# Reading a nanobody interface through its mutations

The target is a chitobiase/beta-hexosaminidase C-terminal domain-containing protein from Geomonas, and the sequence used may be just one domain of it. The site is a surface made mostly of strands and loops, mixing hydrophobic patches, exposed backbone and charged side chains. The binder is a 116-residue nanobody, numbered sequentially rather than by an antibody scheme. All structures and binding outcomes here are computed, not measured.

Target sequence: MRNLLTIAMVLITLSGCGGGGESTSYNEYWGPRTRAIPPGGTYTSPQNVTLEVYASGAGGPHPIYYTTDGSDPTTASTIFTQKIPITKDTTLKFFGTSIGPNDGIAKEKVNTEKYVILP

Starting nanobody: EVKLVESGGGLVQPGGSLRLSCAASGSTVRIFLMGWYRQTPGKQRDLVADITRGGYTDYGDSVKGRFTISRDNTKNTVYLQMNSLKPEDTAVYYCYGLTRSFRRYWGQGTQVTVSS

Here is the predicted structure of the unmutated complex.
Amino acid sequence: MRNLLTIAMVLITLSGCGGGGESTSYNEYWGPRTRAIPPGGTYTSPQNVTLEVYASGAGGPHPIYYTTDGSDPTTASTIFTQKIPITKDTTLKFFGTSIGPNDGIAKEKVNTEKYVILP
Amino acid sequence: EVKLVESGGGLVQPGGSLRLSCAASGSTVRIFLMGWYRQTPGKQRDLVADITRGGYTDYGDSVKGRFTISRDNTKNTVYLQMNSLKPEDTAVYYCYGLTRSFRRYWGQGTQVTVSS
Repeated sequence: MRNLLTIAMVLITLSGCGGGGESTSYNEYWGPRTRAIPPGGTYTSPQNVTLEVYASGAGGPHPIYYTTDGSDPTTASTIFTQKIPITKDTTLKFFGTSIGPNDGIAKEKVNTEKYVILP
Repeated sequence: EVKLVESGGGLVQPGGSLRLSCAASGSTVRIFLMGWYRQTPGKQRDLVADITRGGYTDYGDSVKGRFTISRDNTKNTVYLQMNSLKPEDTAVYYCYGLTRSFRRYWGQGTQVTVSS
């Protein structure tokens, strides 16, 4: 006797996206994936590190923010625009961003690469 | 040129509340992400909270559950409701803005002091 209401209630609960609540995993999936080249490790000489986007669910620019002092980066941190000279033991943290649906921002989970530079 | 103007700072006792406001003016450029950072002397600016035009929020770990960020896109204004204030919340609070072209803007800062 209430088949239409039951179907509508199920559809409402299954389609609960948008509007200001927590969006648990969608932004992480749609954020860009970035990496450091060369990766972290032990090196016998200074390294010039490139950060690059290797996968993205959206087009457009994907700024990469980073720190070299071990702190977590934010969108106010240094933007990668040129190779990062690593001349001493360094913890590099970085994440990529993209503009997501509904004027959202997709932020990658912070990456950490540790460099040991032998004398 | 975008200008960010903060208001609402001041002195408050522990456990009290303040509401900060920041209005963007001067240009037709949309501010995609707005928010607040705070800084104590000798330390780097830390994220307090930010919010996109679409209403997606992010909070610093030390303020989750106590502070609430919101925005009014028609006024280009962002608000920070600060509840259950603690002495460690004492800082200069800076409004922050990020455009869709990833240009960054800072306010001049407003002092928040939490003390008996």

Each design is compared with the parent sequence, meaning the best one so far. Mutations always belong to the binder, and target residues are labelled as such.

## The CDR3 and CDR2 contacts

Design 1. In CDR3, R100 packs on target I99 and forms a salt bridge with target D103. R104 hydrogen-bonds to the backbone of target T75, A76 and S77 and rests on target I79. Is R100E with R104V predicted to raise affinity?

Result: No, predicted affinity falls sharply, and no reliable pose emerges. Glutamate would likely repel target D103, and valine's side chain cannot donate hydrogen bonds.

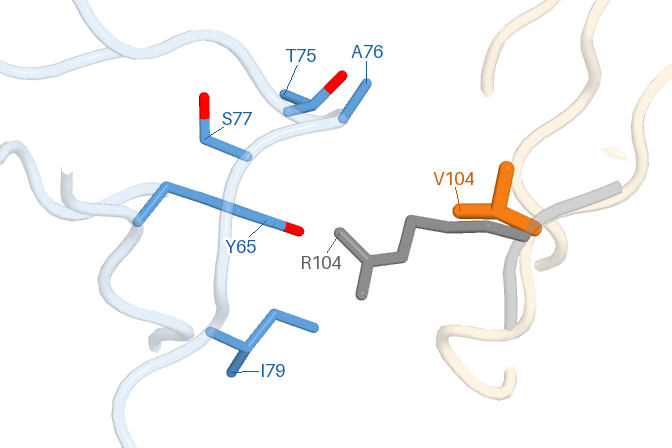
R104V laid onto the parent's pose near target T75, A76, S77 and I79, with the old side chain gray, the new one orange and target residues blue. Here and below, any dashes link polar atoms that lie close in one sampled model; a bond that most other predictions lack is treated as absent in the text.

Design 2. CDR3's L98 grazes target Y65 and T75, while F102 lies against target P61, P63 and I99. Is the L98V, F102Y variant expected to outperform the parent sequence?

Result: No, it is predicted to underperform badly, with no dependable placement. A hydroxyl may suit this hydrophobic patch poorly, or the branched valine may disturb the loop.

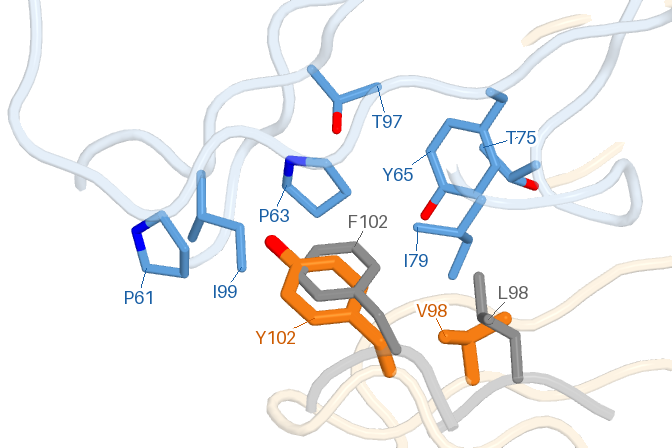
F102Y and L98V with target P61, P63, Y65, T75 and I99.

Design 3. In CDR2, T52 and G54 both hydrogen-bond to the backbone of target D103, and T52 also touches target I105. Is there any predicted binding benefit from T52S with G54K?

Result: None. The pair is a major predicted liability and yields no convincing pose. Lysine may not fit where glycine brings the two backbones together.

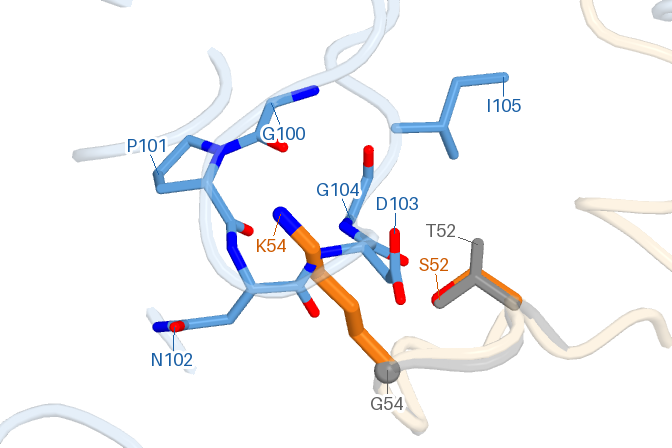
T52S and G54K laid onto the parent's pose beside target D103, G104 and I105.

Design 4. CDR1's F32 covers target I99, D103 and I105. CDR3's Y96 hydrogen-bonds to target T75 and packs on target A76, while R104 holds that loop's backbone. What happens to predicted binding with F32L, Y96N and R104H?

Result: It probably deteriorates. L32 loses target I105, N96 makes no lasting contact, and H104 keeps a hydrogen bond only to target T75. The pose shifts and CDR2 loses its bonds to target D103. The shorter side chains seem unable to secure the loop.

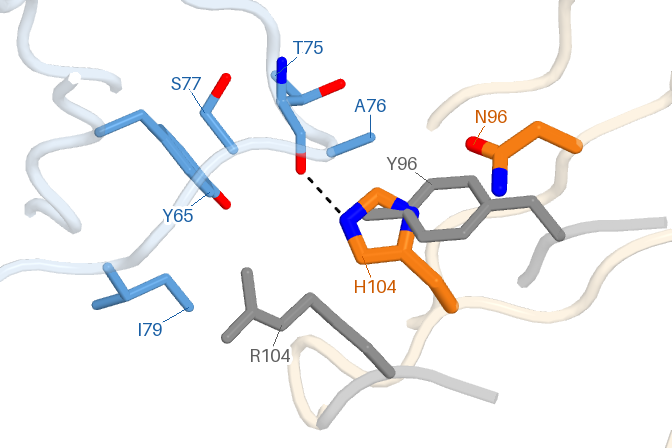
R104H and Y96N with target T75, A76, S77 and I79.

## The target's I99–I105 stretch and the neighboring patch

Design 5. T52 contacts target D103 and I105, and F102 sits on target P61, P63 and I99. Does T52S with F102M give a predicted gain in affinity?

Result: Yes, predicted affinity improves, and this becomes the parent sequence. S52 keeps the hydrogen bond to target D103, while M102 settles on target P63 and I79. A flexible hydrophobic chain may suit that patch, though either mutation could be responsible. Serine's acceptance here casts suspicion on G54K in design 3.

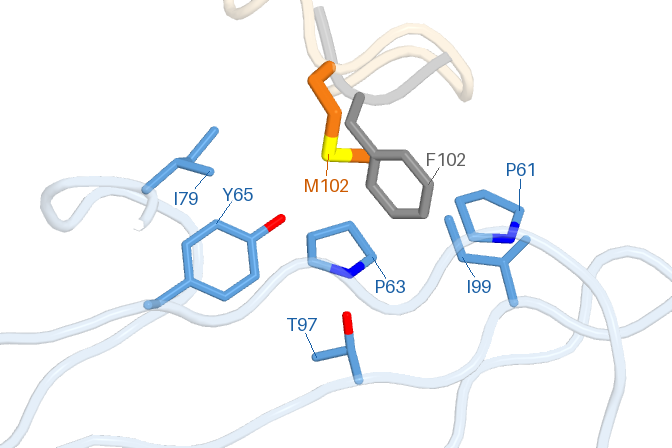
F102M with target P61, P63, I79 and I99.

Design 6. G54 makes its backbone hydrogen bond with target D103, and nearby Y56 leans on target G104. Is the G54Y, Y56H variant expected to beat the parent sequence?

Result: No, it is predicted to do far worse. Y54 only brushes target Y26 and N102, H56 packs on target Y26, and both CDR2 bonds to target D103 disappear. A ring at position 54 plausibly blocks the close backbone approach.

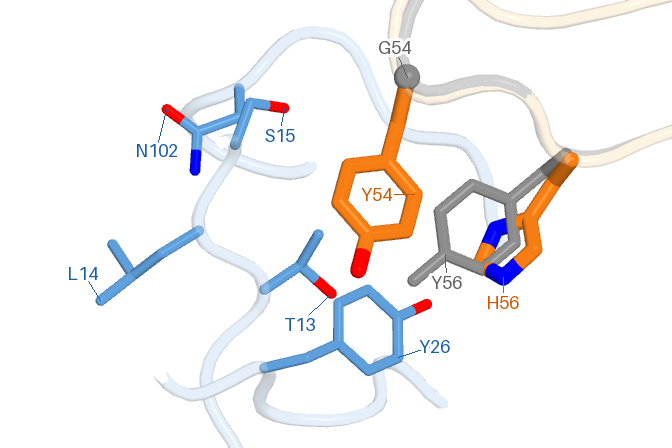
Y56H and G54Y near target Y26 and N102, with the old binder laid onto the new pose.

Design 7. F32 spans target I99, D103, G104 and I105, whereas CDR2's T57 has no regular contact. Does F32I with T57S bring any predicted binding benefit?

Result: Yes, there is a predicted benefit, and both mutations join the parent sequence. I32 retains target I99, D103 and I105, and S57 stays off the target. The binder shifts, adding packing from R30, L33 and L47 on target D103, K107 and T74, respectively, but losing polar links from Q44, S52 and R53. Compact isoleucine may allow a better overall seating.

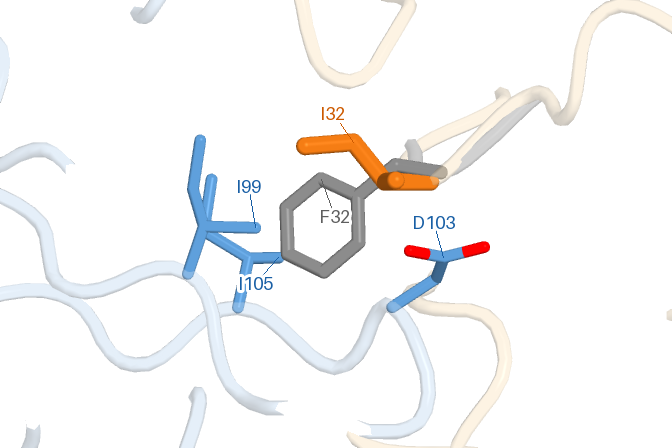
F32I with target I99, D103 and I105, the old binder laid onto the new pose.

Design 8. CDR1's R30 packs and forms a salt bridge with target D103, and G54 now has no steady partner. What happens to predicted binding with R30I and G54R?

Result: It probably stays level, and the parent sequence is kept. In a shifted pose, I30 still touches target D103 and R54 meets target G104. The salt bridge appears dispensable, and position 54 may accept bulk when it is not already pairing with target backbone.

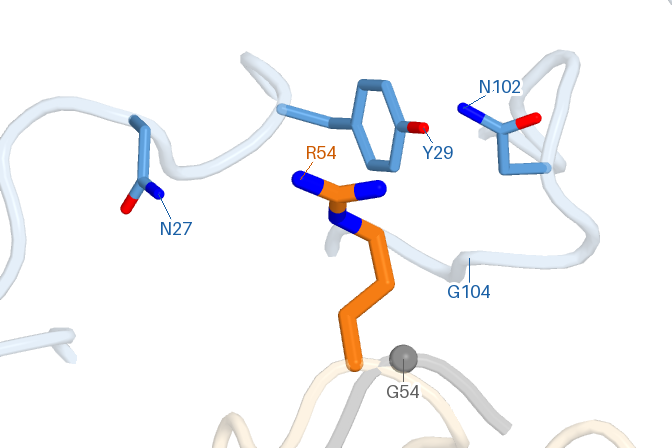
G54R with target N27, Y29, N102 and G104.

Design 9. I32 rests on target I99, D103 and I105, and M102 on target P63. Is restoring both phenylalanines, I32F and M102F, predicted to raise affinity?

Result: No, predicted affinity is about unchanged, so the parent sequence stays. F32 covers the same residues and F102 adds target P61. As the pose moves, CDR2 regains polar links to target D103, while R30, L33 and R100 each lose a contact. These trades may cancel, which cautions against crediting the earlier gains to positions 32 and 102 alone.

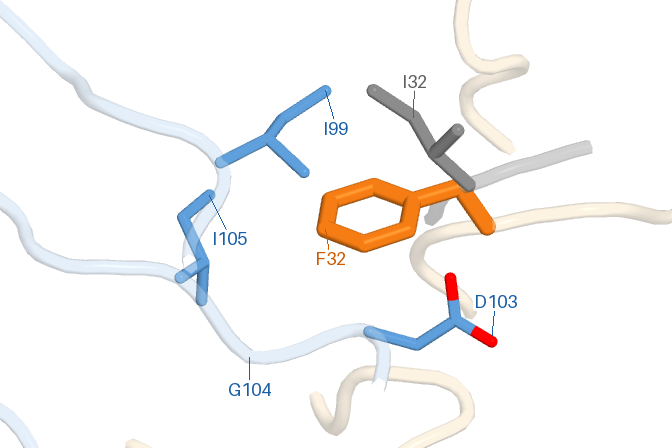
I32F with target I99, D103, G104 and I105.

## Around target K107 and D103

Design 10. CDR2's D58 forms a salt bridge with target K107. R100 pairs with target D103, packs on target I99 and hydrogen-bonds to the backbone of target G100. Is the D58Y, R100T variant expected to outperform the parent sequence?

Result: No, it is predicted to fall far short. The pose shifts, Y58 and T100 hardly reach their charged partners, and L33 loses target I105 and K107. R53 picks up a salt bridge to target D103, apparently too little to replace what is lost.

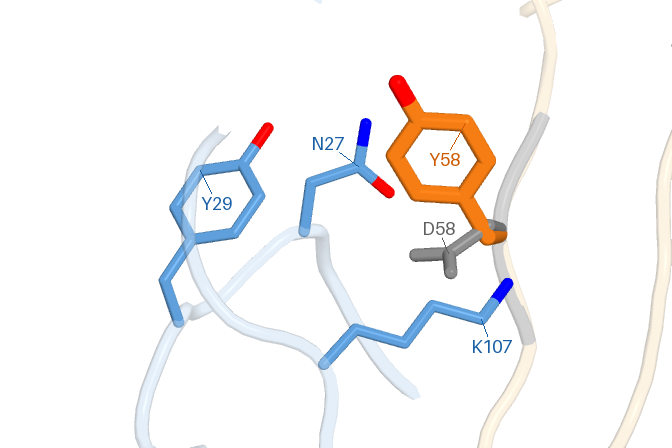
D58Y near target N27, Y29 and K107, with the old binder laid onto the new pose.

Design 11. CDR1's L33 packs on target T75, I105 and K107, L98 on target T75, and R100 engages target I99, G100 and D103. Is there any predicted binding benefit from L33Y, L98I and R100N?

Result: None. They are a severe predicted liability, and the complex cannot be modelled with confidence. Asparagine lacks arginine's reach and charge, and replacing the leucines may spoil the central fit.

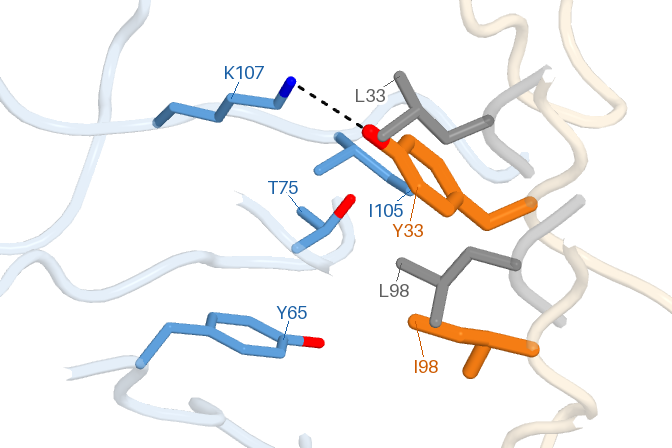
L33Y and L98I with target Y65, T75, I105 and K107.

Design 12. Neither Y56 nor Y59 in CDR2 has a consistent target contact. What happens to predicted binding with Y56L and Y59K?

Result: It probably stays level, and neither mutation is kept. L56 finds target I105 and A106, while K59 remains unengaged. In the shifted pose, S52 gains contacts with target G104 and I105, but R30, L33 and R100 each give one up, which may offset the gain.

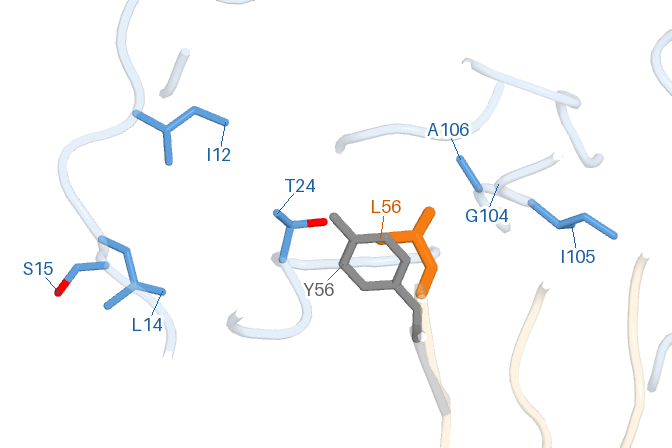
Y56L with target G104, I105 and A106.

Design 13. I32 lies on target I99, D103 and I105, and Y56 has no steady partner. Is I32R with Y56M a predicted gain in affinity?

Result: No, predicted affinity drops. R32 forms a salt bridge with target D103 but loses target I105, and M56 touches target W30. The pose shifts, and R100 lets go of target I99 and G100. An extra arginine may compete with R100 while sacrificing hydrophobic packing.

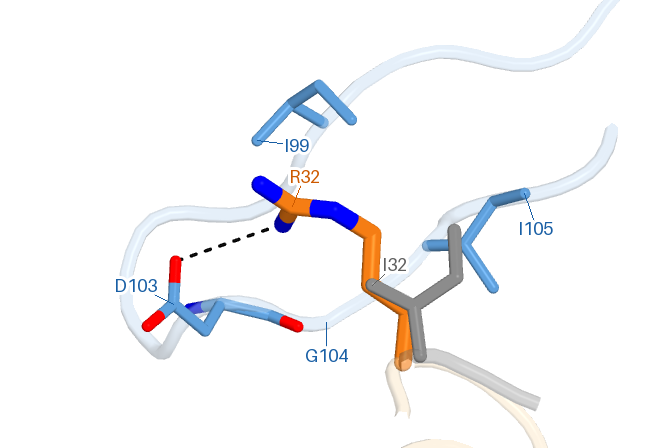
I32R with target I99, D103, G104 and I105.

Design 14. D58 pairs with target K107, L98 touches target T75, and R100 holds target I99, G100 and D103. Is the D58N, L98H, R100W variant expected to surpass the parent sequence?

Result: No, it is predicted to be much poorer, with no trustworthy pose. Removing two salt bridges and putting a polar ring at position 98 could each contribute.

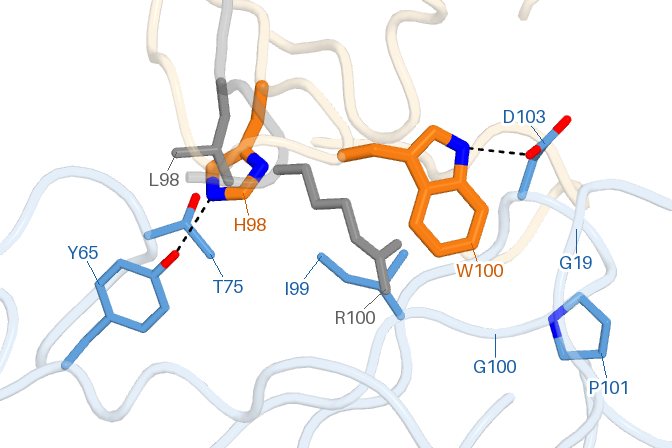
R100W and L98H with target T75, I99, G100 and D103.

## Across the CDR2 and CDR3 faces

Design 15. S52 only skims target I105, D58 pairs with target K107, and M102 packs on target P63. Do S52P, D58T and M102L offer any predicted binding benefit?

Result: Yes, a predicted benefit, and all three enter the parent sequence. P52 packs on target I105, T58 hydrogen-bonds to target K107, and L102 covers target P63 and I79. The pose shifts: G54 pairs with the backbone of target I105 and Y56 meets target N27, while R30 and L33 shed some packing. Proline may stiffen CDR2 in a useful shape, but no mutation is isolated. Position 58 evidently can do without a charge.

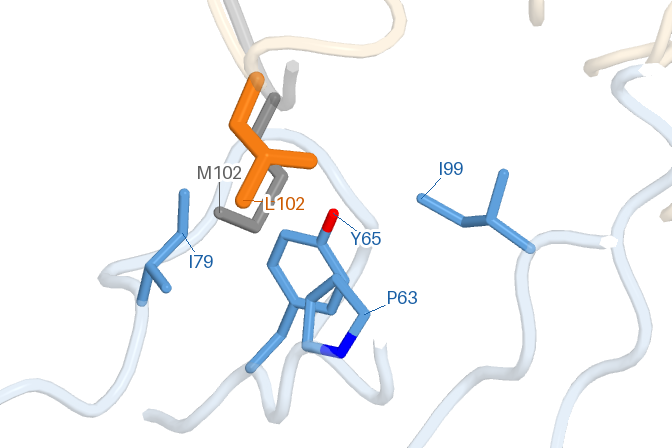
M102L with target P63, Y65, I79 and I99.

Design 16. Y96 hydrogen-bonds to target T75 and A76 and packs on the latter, while R100 grips target I99, G100 and D103. What happens to predicted binding with Y96D and R100A?

Result: It probably deteriorates greatly. Neither new residue keeps a steady contact, and the shift pulls R104 off target S77 and I79. Both replacements are likely too short, and a new salt bridge from R53 to target D103 again fails to compensate.

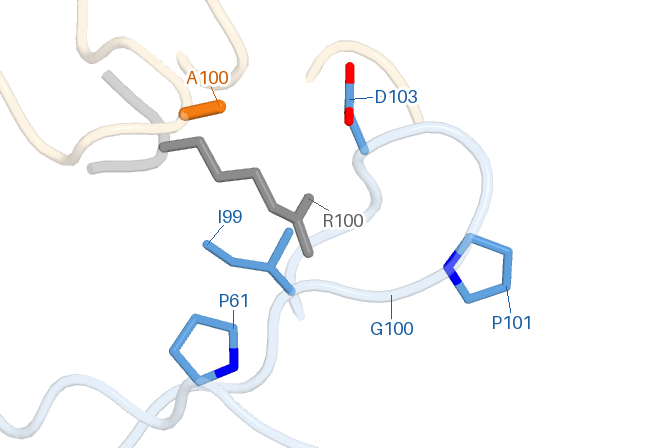
R100A with target I99, G100, P101 and D103.

Design 17. In CDR2, D50 forms a salt bridge with target K107 and G55 grazes target I105. R104 bonds to the backbone of target T75 and S77 and packs on target I79. Are D50G, G55E and R104G predicted to raise affinity?

Result: No, predicted affinity drops steeply, and no credible pose is found. The new glycines remove polar anchors on separate parts of the site, a plausible cause whatever E55 does.

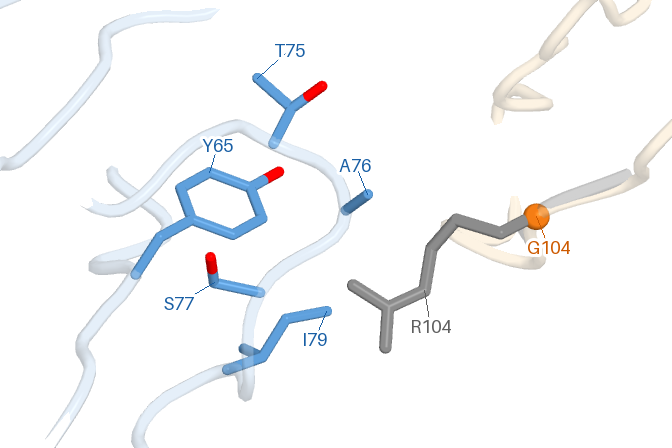
R104G laid onto the parent's pose near target T75, A76, S77 and I79.

Design 18. I32 covers target I99, D103 and I105, L33 also touches target I105, and Y96 holds target T75 and A76. Is the I32N, L33H, Y96V variant expected to outperform the parent sequence?

Result: No, it is predicted to trail far behind, without a reliable placement. Polar CDR1 side chains probably suit the target's isoleucines poorly, and valine cannot reproduce tyrosine's hydrogen bonds.

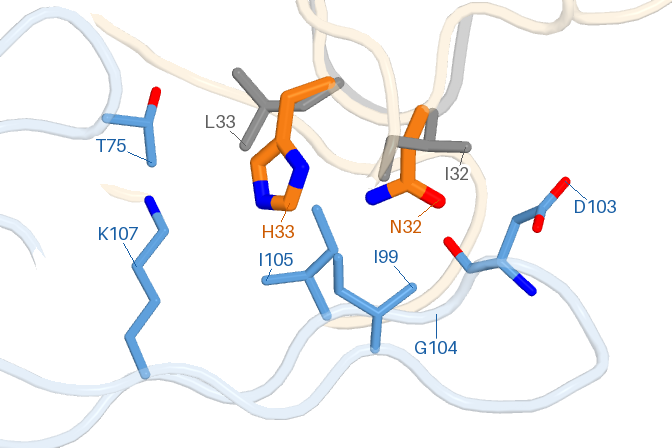
L33H and I32N laid onto the parent's pose near target I99, D103 and I105.

Design 19. Y56 packs on target Y26 and N27, T58 hydrogen-bonds to target K107, and L102 rests on target P63 and I79. Is there any predicted binding benefit from Y56W, T58S and L102F?

Result: None. The set is a predicted liability and is not kept. W56 only brushes target T24 through N27, S58 loses the hydrogen bond, and F102 trades target I79 for P61 and I99. Y96 and R100 also lose a backbone bond each. Since phenylalanine is tolerated in design 9, the looser CDR2 contacts may matter more.

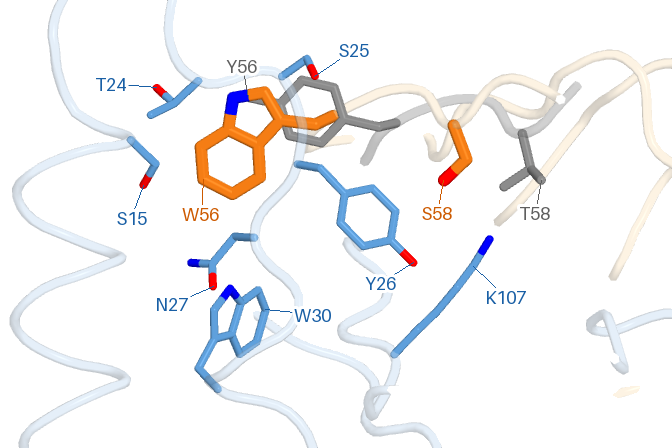
Y56W and T58S with target T24, S25, Y26, N27 and K107.

## What this target wants from a binder

The best overall is design 15, which carries F32I, T52P, T57S, D58T and F102L relative to the start. It is predicted to bind far better than the starting nanobody, with a confidently modelled interface.

Final nanobody: EVKLVESGGGLVQPGGSLRLSCAASGSTVRIILMGWYRQTPGKQRDLVADIPRGGYSTYGDSVKGRFTISRDNTKNTVYLQMNSLKPEDTAVYYCYGLTRSLRRYWGQGTQVTVSS

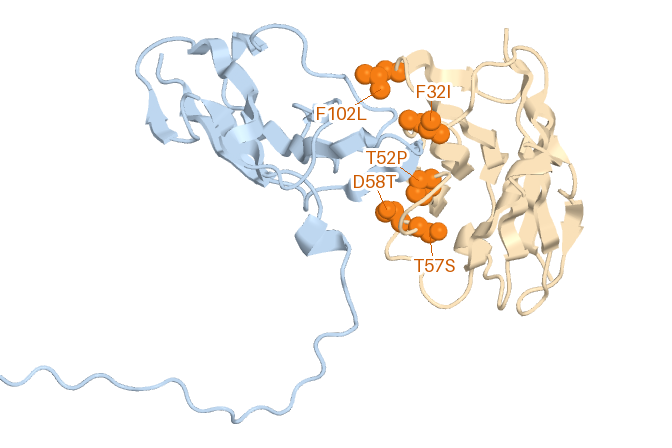
The final complex, with the target pale blue, the binder pale orange and side chains that differ from the start as orange spheres.

Because mutations always arrive in groups, single-position preferences are inferences. The predictions favor keeping three long CDR3 side chains: R100 for target I99, G100 and D103, and Y96 and R104 for the target's T75–S77 backbone. Every design that replaces one of them fares worse. Framework Y37, L47 and W106 support them at target T74 and A76.

The predictions also favor hydrophobic residues on hydrophobic patches: isoleucine or phenylalanine at 32 for target I99 and I105, leucine at 33 and 98, and leucine or methionine at 102 near target P63 and I79, where phenylalanine can also serve. In CDR2, the favored combination is P52 on target I105, G54 pairing with its backbone, Y56 on target Y26 and N27, and D50 and T58 meeting target K107.

The changes to avoid, by these predictions, are shortening or neutralizing the CDR3 anchors, putting polar or charged residues at 32 and 33, and adding bulk at 54 while it pairs with target backbone. An extra salt bridge to target D103 is a poor substitute for the contacts R100 already makes.